# Minibinder design against a Flavobacteriaceae DUF4468 domain-containing protein

Target sequence: MKKAIIISTLLFFGLEPISAQSKETILEEIRSEYKTIRNNITSYVKKSPEIELNTTEGGLVTAYFDNKDLRLIEIIEFGETGKNITQYYFKSKKLFFAFDQQYRYNIPIYNEEFDANKTTIIEDRYYFQKEKLFLWLDTNKNKVDLTLKANKMIGKNIVDYIKKLKHELKKEQKH

Starting binder: MEYTKEEIIEKFRKELKAIKEKAEAEGRGFNIEDKFQISKLVKSYRPYLKDEELTEILEEVEE

Modelled complex:
């Protein structure tokens, strides 16, 4: 083993990306804040504004506040072939985590053969730092490739939509 | 279960085209709501399509 090889190996092992370590620290902070919100959710003030959703089957928007601080927006969208539950988590007025659950029924809900136990659940977990998507996990908790432009744009579109929704919540509160 | 992959792709293109045609009929580009609806469609079709297929179809709509 040559000293040059050892030096090169040491530099290689010592060059772990700072962003990778930063992401693990951020993930731990996100998990901790998520647990705080979930553990305190029954103590939050709930508001159910009438916000128009792009669905013909209707839906429910519920905003959760710790005092005046928005901590969670939950959106439930109903359909004949399934439902969607989307949760947006906030700290210091910024989105830090989103959890999307798509319930896909085995057959339309009005059919006699509908069986809730055969429902497929598709899950998407979105992790944000400074409102920029940096990690997206699918149902099996596999990483979605964020080097693809289309996938990165979904994160931006979520953030832009949430800013619009927060603005609409403020208008609804004023009446 | 009863749809081929090509039928799924065609449904996806058709739904994207509908959003684009609505924006064009109103004399505008995609607004915030349109972009969010496109994102919801991508999420709905992602289990059936590869990332490369999704990207290609989305790029077709943006052109």
């Amino acid at each position: 083993m040559k000293k040059a090889i050892i030096i090169s190996t040491l530099l290689f092992f010592g060059l772990e990306p700072i962003s990778a370590q930063s992401k693990e620290t951020i993930l731990e902070e996100i998990r901790s804040e998520y647990k705080t919100i979930r553990n305190n959710i029954t103590s939050y003030v709930k508001k159910s504004p009438e916000i128009e959703l792009n669905t013909t089957e209707g839906g429910l928007v519920t905003a959760y506040f710790d005092n005046k601080d928005l901590r969670l927006i939950e959106i439930i969208e109903f359909g004949e072939t399934g439902k969607n539950i989307t949760q947006y988590y906030f700290k210091s007025k910024k989105l830090f985590f989103a959890f999307d659950q798509q319930y896909r029924y085995n057959i339309p809900i009005y059919n006699e053969e509908f069986d809730a136990n055969k429902t497929t659940i598709i899950e998407d977990r979105y992790y944000f730092q400074k409102e920029k998507l940096f990690l997206w996990l699918d149902t099996n908790k596999n990483k979605v490739d964020l080097t693809l432009k289309a996938n990165k744009m979904i994160g931006k579109n979520i953030v832009d939509y949430i800013k619009k929704l927060k603005h609409e919540l403020k208008k609804e509160q004023k009446h | 279960m009863e749809y081929t992959k090509e039928e799924i792709i065609e449904k996806f293109r058709k739904e994207l085209k509908a959003i684009k045609e609505k924006a064009e009929a109103e004399g505008r580009g995609f607004n915030i709501e349109d972009k969010f609806q496109i994102s919801k469609l991508v999420k709905s079709y992602r289990p059936y399509l590869k990332d490369e297929e999704l990207t290609e179809i989305l790029e077709e709509v943006e052109e």

All structures and all statements about binding here come from computation, not from measurement.

## The start of the binder's second helix

Round 1 makes the mutation E33D in the starting binder, which is the initial reference. E33 only grazes target Y161 and K164. The variant performs about as well as the reference in silico and is not kept. D33 lies against target N54 and forms a salt bridge with target K164, while binder I32 loses contact with target D160, so gain and loss may cancel.

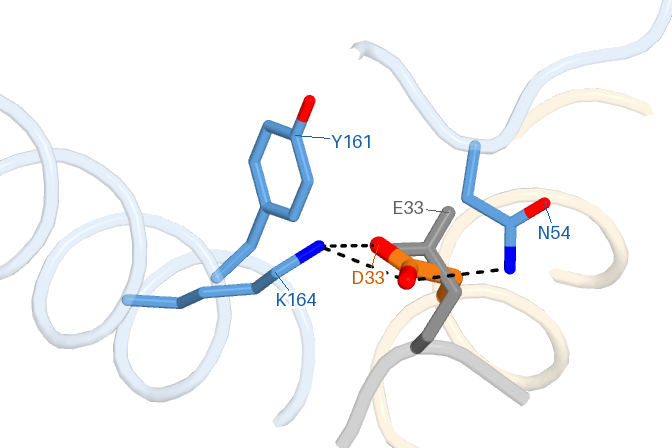
E33D near target N54, Y161 and K164, with the old side chain in gray, the new one in orange and target residues in blue. These views use one predicted model apiece and draw its polar contacts as dashes; the text follows the consensus of the predictions, so the two can differ.

Round 2 tests I32P, replacing a side chain that rests on target D160, Y161 and K164. The mutation is predicted to diminish binding, and the binder has no reliable placement on the target. Proline offers less hydrophobic surface and constrains the backbone, either of which could disturb this end of the helix.

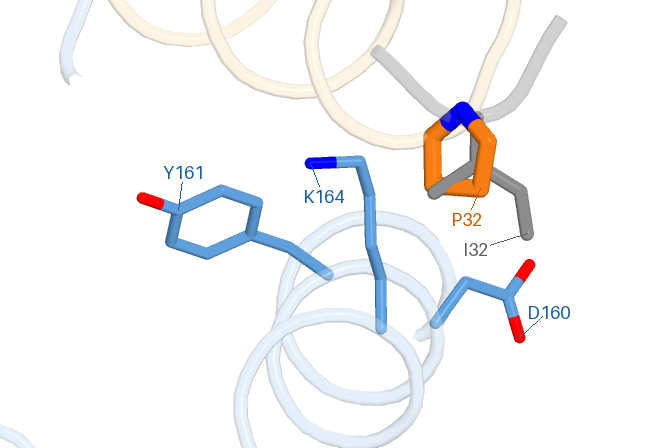
I32P beside target D160, Y161 and K164.

Round 3 combines K35L, F36W and D51E. In the reference, K35 shares a backbone hydrogen bond with target N157, F36 leans on target Y161, and D51 touches target L148. The set is predicted to destabilize the complex severely. No dependable binding mode emerges. The larger indole may crowd Y161, but its effect cannot be separated from the other mutations.

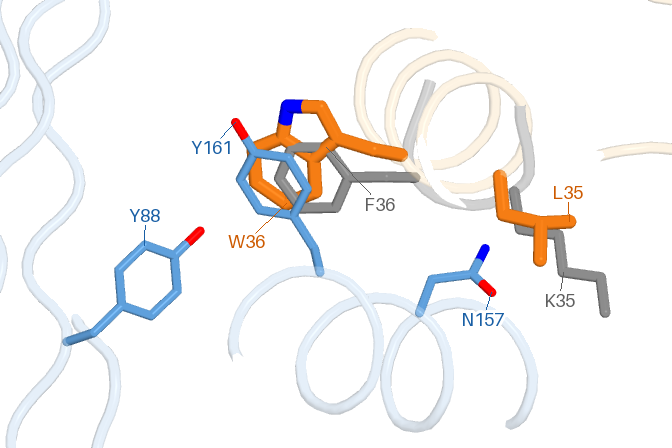
F36W and K35L with target Y88, N157 and Y161.

In round 4, I32P comes with Y48E and L58G. Besides the contacts of I32 with target D160, Y161 and K164, this puts in play the hydrogen bond from Y48 to target R104 and the packing of L58 on target A150. The design underperforms badly in silico, with no settled position. Proline is unfavorable even alone, and glycine probably adds to the cost by removing packing and loosening the third helix.

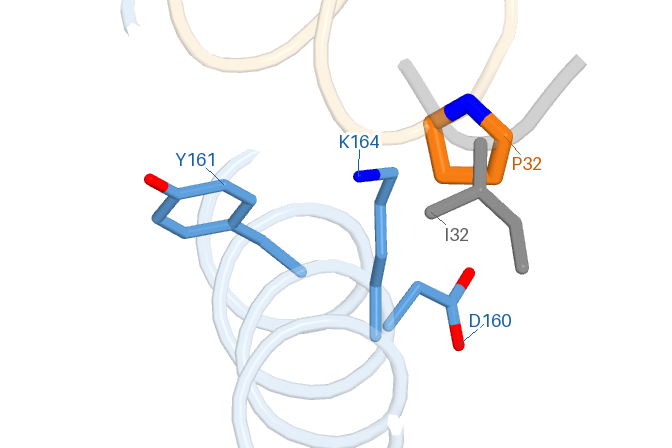
I32P and the nearby target residues D160, Y161 and K164.

## The face toward target I154 and R104

Round 5 introduces S39N, V42W and R46Y. S39 and V42 both sit against target I154, S39 also hydrogen bonds to target N157, and R46 lies across target W136 and V144. Binding is predicted to diminish sharply, and the docking becomes uncertain. Enlarging both neighbors of I154 could hold the helix away from the target, although no single mutation can be blamed.

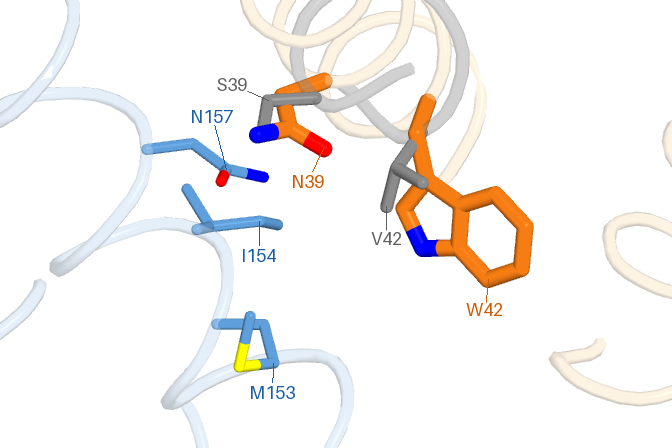
S39N and V42W opposite target M153, I154 and N157.

Round 6 tries K35Q, P47K and E62I. K35 has its backbone hydrogen bond to target N157, while P47 brushes target R104 and I122, and E62 brushes target K149. This variant underperforms in silico and lacks a trustworthy model of the complex. Such modest contacts do not explain the loss, though replacing proline might alter the local backbone.

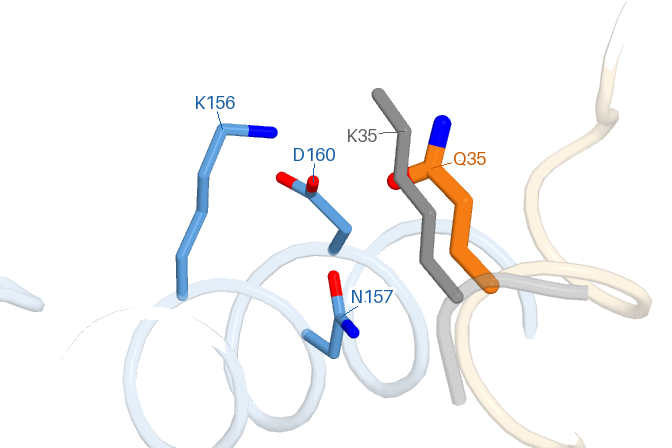
K35Q next to target K156, N157 and D160.

Round 7 brings together I32M, V42G and K43L. I32 covers target D160, Y161 and K164, V42 meets target I154, and K43 forms a salt bridge with target D100. The combination is predicted to destabilize the complex, whose arrangement is left unclear. Glycine at 42 is a plausible contributor, since it removes a hydrophobic contact and favors helices poorly.

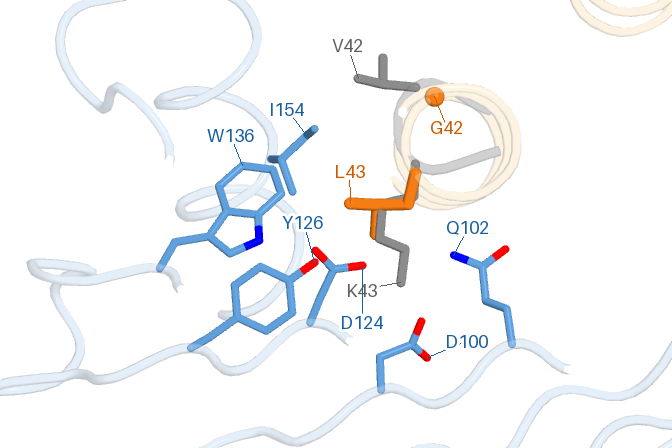
K43L and V42G among target D100, Q102, D124, Y126, W136 and I154.

Round 8 makes Y48G alone, removing the side chain of a residue that hydrogen bonds to target R104. Predicted binding is essentially unchanged, and the reference stays. G48 makes no lasting contact, and binder R46 lets go of target V144. The tyrosine therefore seems dispensable in this background.

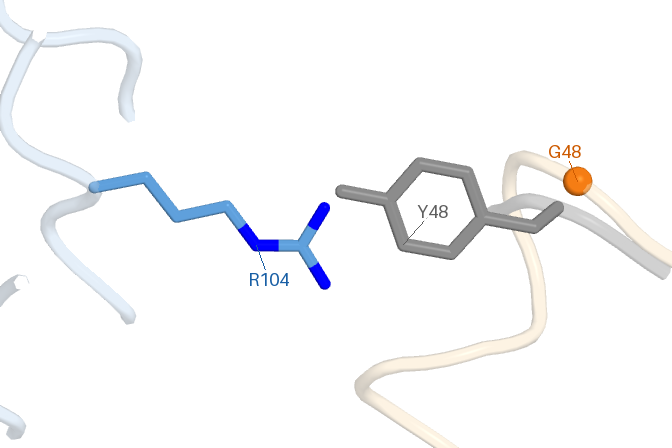
Y48G facing target R104.

The mutations in round 9 are S44T, L58V and E62F. S44 has a backbone hydrogen bond with target R104, L58 rests on target A150, and E62 is barely within reach of target K149. Together they are predicted to diminish binding, and no clear docking results. Threonine and valine branch at the beta carbon, which helices tolerate less readily, and that may contribute.

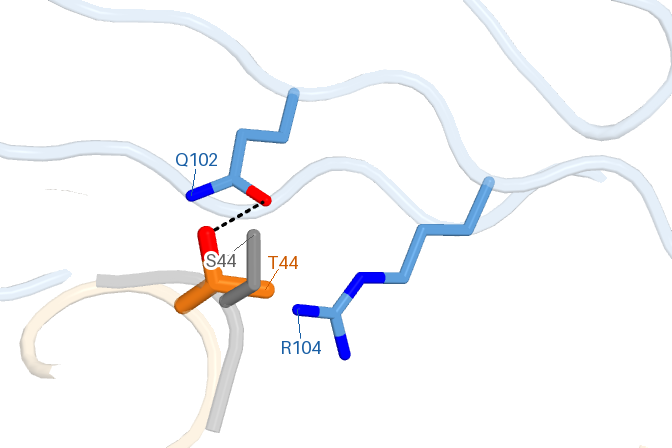
S44T beside target Q102 and R104.

Round 10 applies K43G, Y48R and L58D to residues that respectively pair with target D100, hydrogen bond to target R104 and touch target A150. The predicted destabilization is large, and the binder cannot be placed with confidence. Each change has a possible cost: glycine gives up a salt bridge, arginine brings like charge toward R104, and aspartate puts charge on a nonpolar contact.

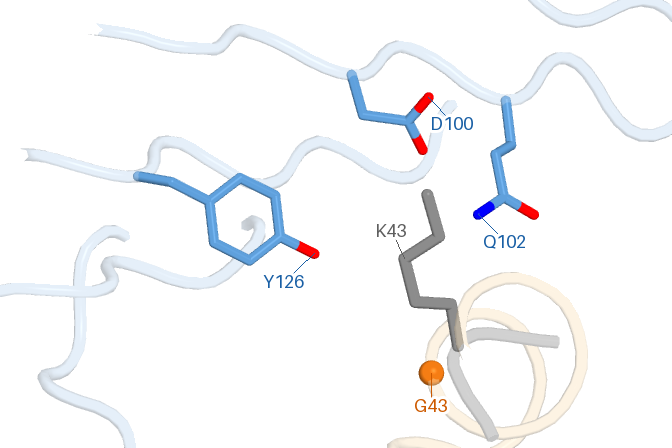
K43G with target D100, Q102 and Y126.

## The side toward target N54 and W136

Round 11 tests Q37R, where the glutamine lies against target N54. The design is level with the reference in silico and is set aside. R37 only skims N54, suggesting that close packing there matters little.

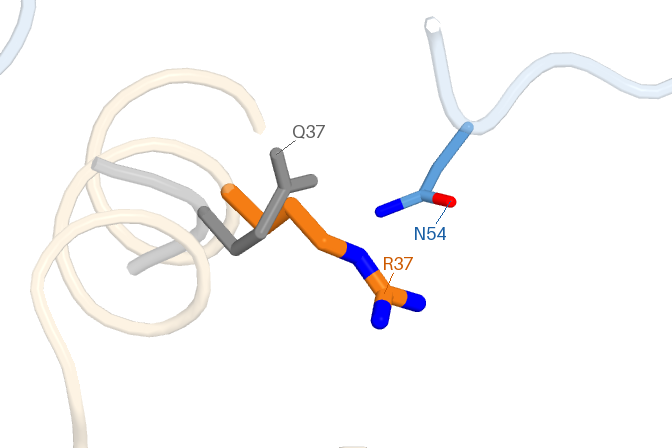
Q37R near target N54.

Round 12 makes R46S, shortening a side chain that stretches over target W136 and V144. The mutation is predicted to boost binding, and this design becomes the reference. S46 has no persistent target contact, and the hydrogen bonds from binder S44 and Y48 to target R104 disappear. However, new salt bridges join binder K43 to target D124 and binder E59 to target K149. The benefit may come from this redistribution of contacts more than from serine itself.

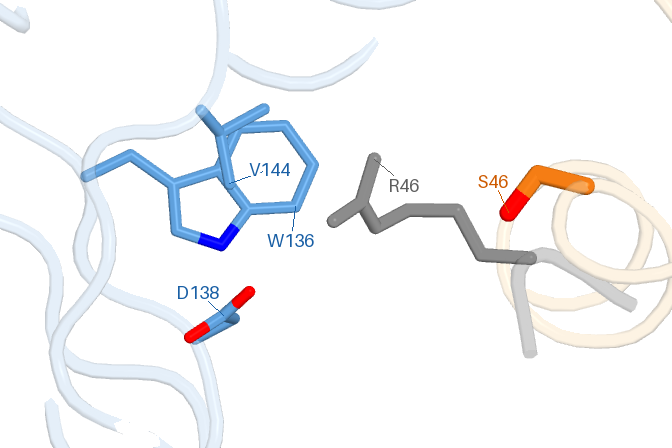
R46S alongside target W136, D138 and V144.

Round 13 adds E33R, Q37N and K40P. In the current reference, E33 forms a salt bridge with target K164, Q37 has no regular partner, and K40 pairs with target E77. The variant underperforms in silico. It docks differently: R33 forms salt bridges with target E77 and D100, touches target N84 and hydrogen bonds to target T86. N37 just reaches target Q102, and P40 holds no steady contact. Charge reversal and a mid-helix proline probably undermine the original arrangement, and the new contacts apparently do not compensate.

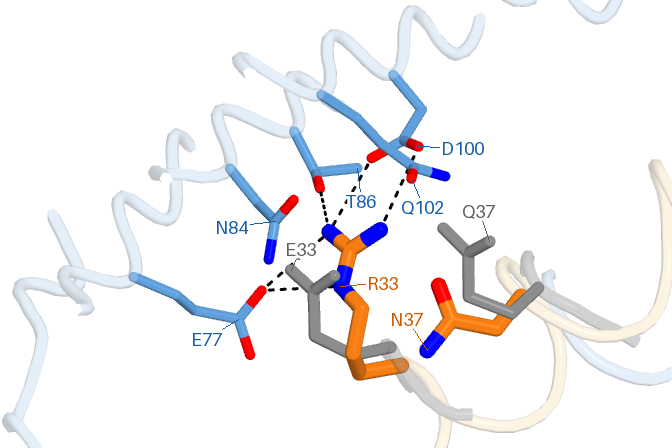
E33R and Q37N with target E77, N84, T86, D100 and Q102, the old binder being superimposed on the new pose.

Round 14 tries Q37M, again at a glutamine with no steady target contact. It is predicted to diminish binding greatly, leaving no credible bound arrangement. The contacts offer no explanation. Since arginine is tolerated in the starting background, this position may prefer a polar side chain.

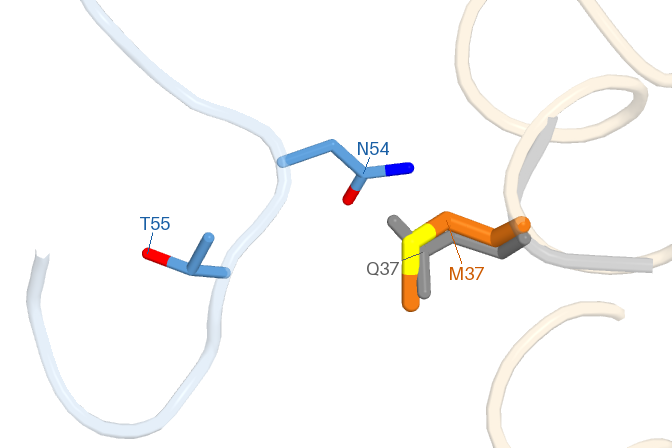
Q37M close to target N54 and T55.

Round 15 tests K43I. The lysine forms salt bridges with target D100 and D124 and lies against target D124 and W136. The swap is predicted to destabilize the complex. The binder shifts, I43 settles on target W136 and I154, and hydrogen bonds appear from binder S44 to target Q102 and R104 and from binder Y48 to R104. In this background, with serine at 46, these gains seem insufficient to replace the salt bridges.

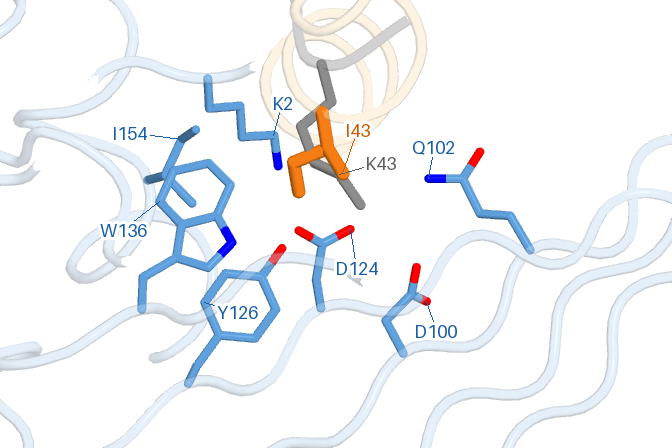
K43I with target D100, Q102, D124, Y126, W136 and I154.

## The second and third helices along the target helix

Round 16 combines E21A, I32V and S46R, the last restoring the original arginine. Neither E21 nor S46 has a steady target contact, while I32 sits on target D160, Y161 and K164. The design outperforms the reference in silico and replaces it, carrying all three mutations forward. V32 keeps the partners of I32, R46 regains target V144, and A21 remains out of contact. Binder V42 moves from target I154 to A150, which also gains packing from binder L54 and a hydrogen bond from binder D51 to its backbone. Closer seating around A150 may help, as may alanine's preference for helices, but no mutation is isolated. Evidently a gain does not require serine at 46.

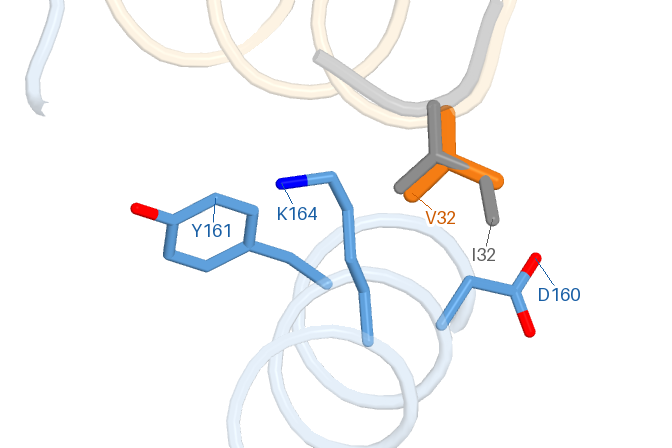
I32V against target D160, Y161 and K164.

Round 17 introduces F36Y, V42F and E59Q. F36 nestles against target I158 and Y161, V42 touches target A150, and E59 forms a salt bridge with target K149. The trio is predicted to diminish binding. Y36 keeps its packing and adds a hydrogen bond to target Y88, but F42 and Q59 have no stable partners. As the binder shifts, its K43 hydrogen bonds to target Y126, its R46 trades target V144 for a hydrogen bond to N151, and its D51 leaves target L148 and A150. Losing the grip on this end of the target helix likely outweighs the new hydrogen bonds.

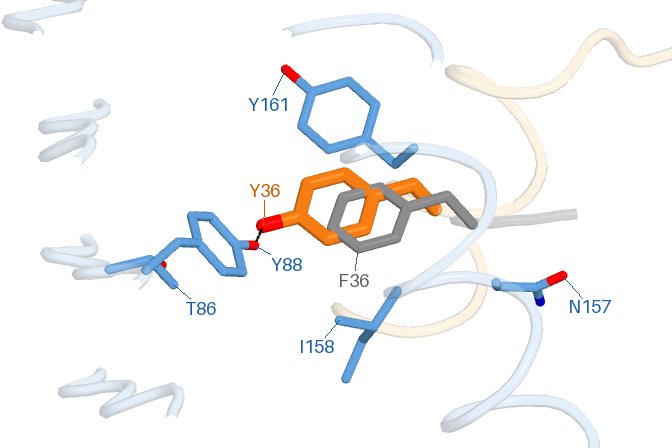
F36Y amid target T86, Y88, N157, I158 and Y161.

Round 18 makes S39T, K40V and L58Y. S39 touches target I154 and hydrogen bonds to target N157, K40 pairs with target E77, and L58 lies on target A150. The variant underperforms by a wide margin in silico, and its position on the target is unresolved. Valine cannot keep the salt bridge, and the larger residues at 39 and 58 may not fit, though their shares are unknown.

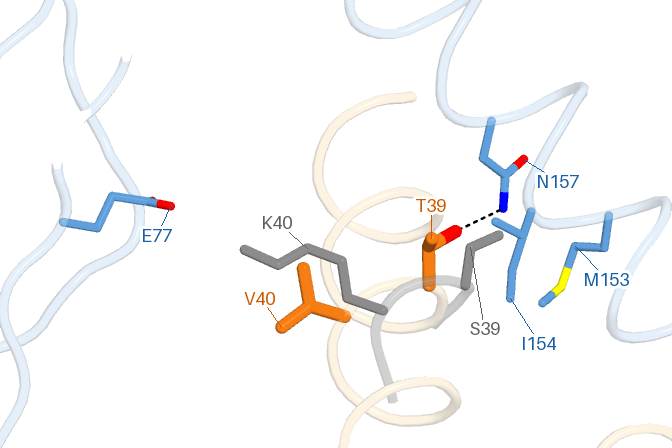
S39T and K40V with target E77, M153, I154 and N157.

Round 19 tests F30Y, K43I and E59D. F30, in a loop, has no steady target contact. K43 bridges to target D100 and D124 and rests on target D124 and W136, while E59 pairs with target K149. The set is predicted to stabilize the complex and becomes the reference. Y30 stays out of contact, D59 keeps the salt bridge, and I43 fits against target W136 and I154. Binder V42 regains I154, binder S44 hydrogen bonds to target Q102, and binder Y48 packs against target R104. Binder K35 loses its bond to target N157, and binder D51 and L54 release target A150. Because K43I alone is unfavorable in round 15, its value probably depends on context, perhaps the restored R46 or the accompanying mutations.

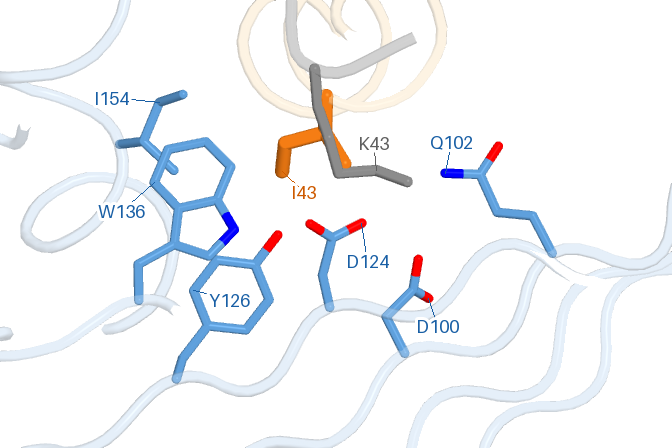
K43I surrounded by target D100, Q102, D124, Y126, W136 and I154.

## The whole interface

The best design is that of round 19. It differs from the start by E21A, F30Y, I32V, K43I and E59D, far outperforms it in silico, and has a confidently modelled interface.

Final binder: MEYTKEEIIEKFRKELKAIKAKAEAEGRGYNVEDKFQISKLVISYRPYLKDEELTEILDEVEE

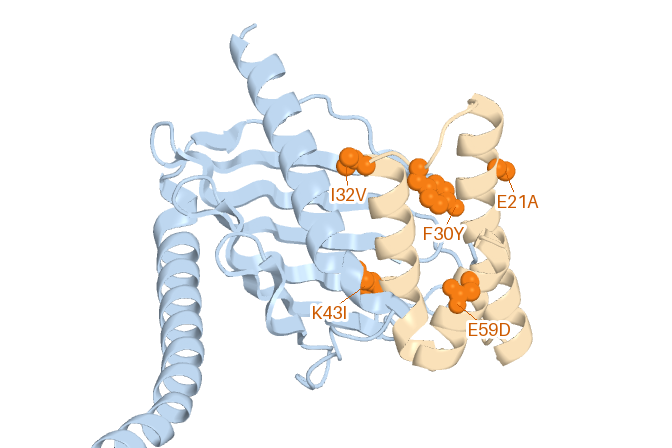
The final complex, with the target in pale blue, the binder in pale orange and side chains that differ from the start as orange spheres.

The predictions favor a binder whose second helix lays nonpolar side chains along the target helix. This means valine or isoleucine at 32 against target D160, Y161 and K164, phenylalanine at 36 against target I158 and Y161, and a compact valine at 42 against target A150 and I154. At binder position 43, either lysine reaching target D100 and D124 or isoleucine covering target W136 and I154 can serve, depending on the rest of the sequence.

Polar contacts surround this strip in the best model. The small binder S39 hydrogen bonds to target N157, binder K40 pairs with target E77, and binder S44 bonds to target Q102 and R104. Binder R46 covers target W136 and V144 and forms a salt bridge with D138, although both it and Y48 prove replaceable in the starting background. On the binder's third helix, the predictions favor leucine at 58 on target A150 and an acidic residue at 59 opposite target K149.

The clearest things to avoid are proline at binder position 32 and methionine at 37, each unfavorable on its own in silico. The predictions also lean against larger residues at 39 and 42, glycine at 42, 43 or 58, and removing the charge at 40 or 59, but that evidence comes only from combined mutations.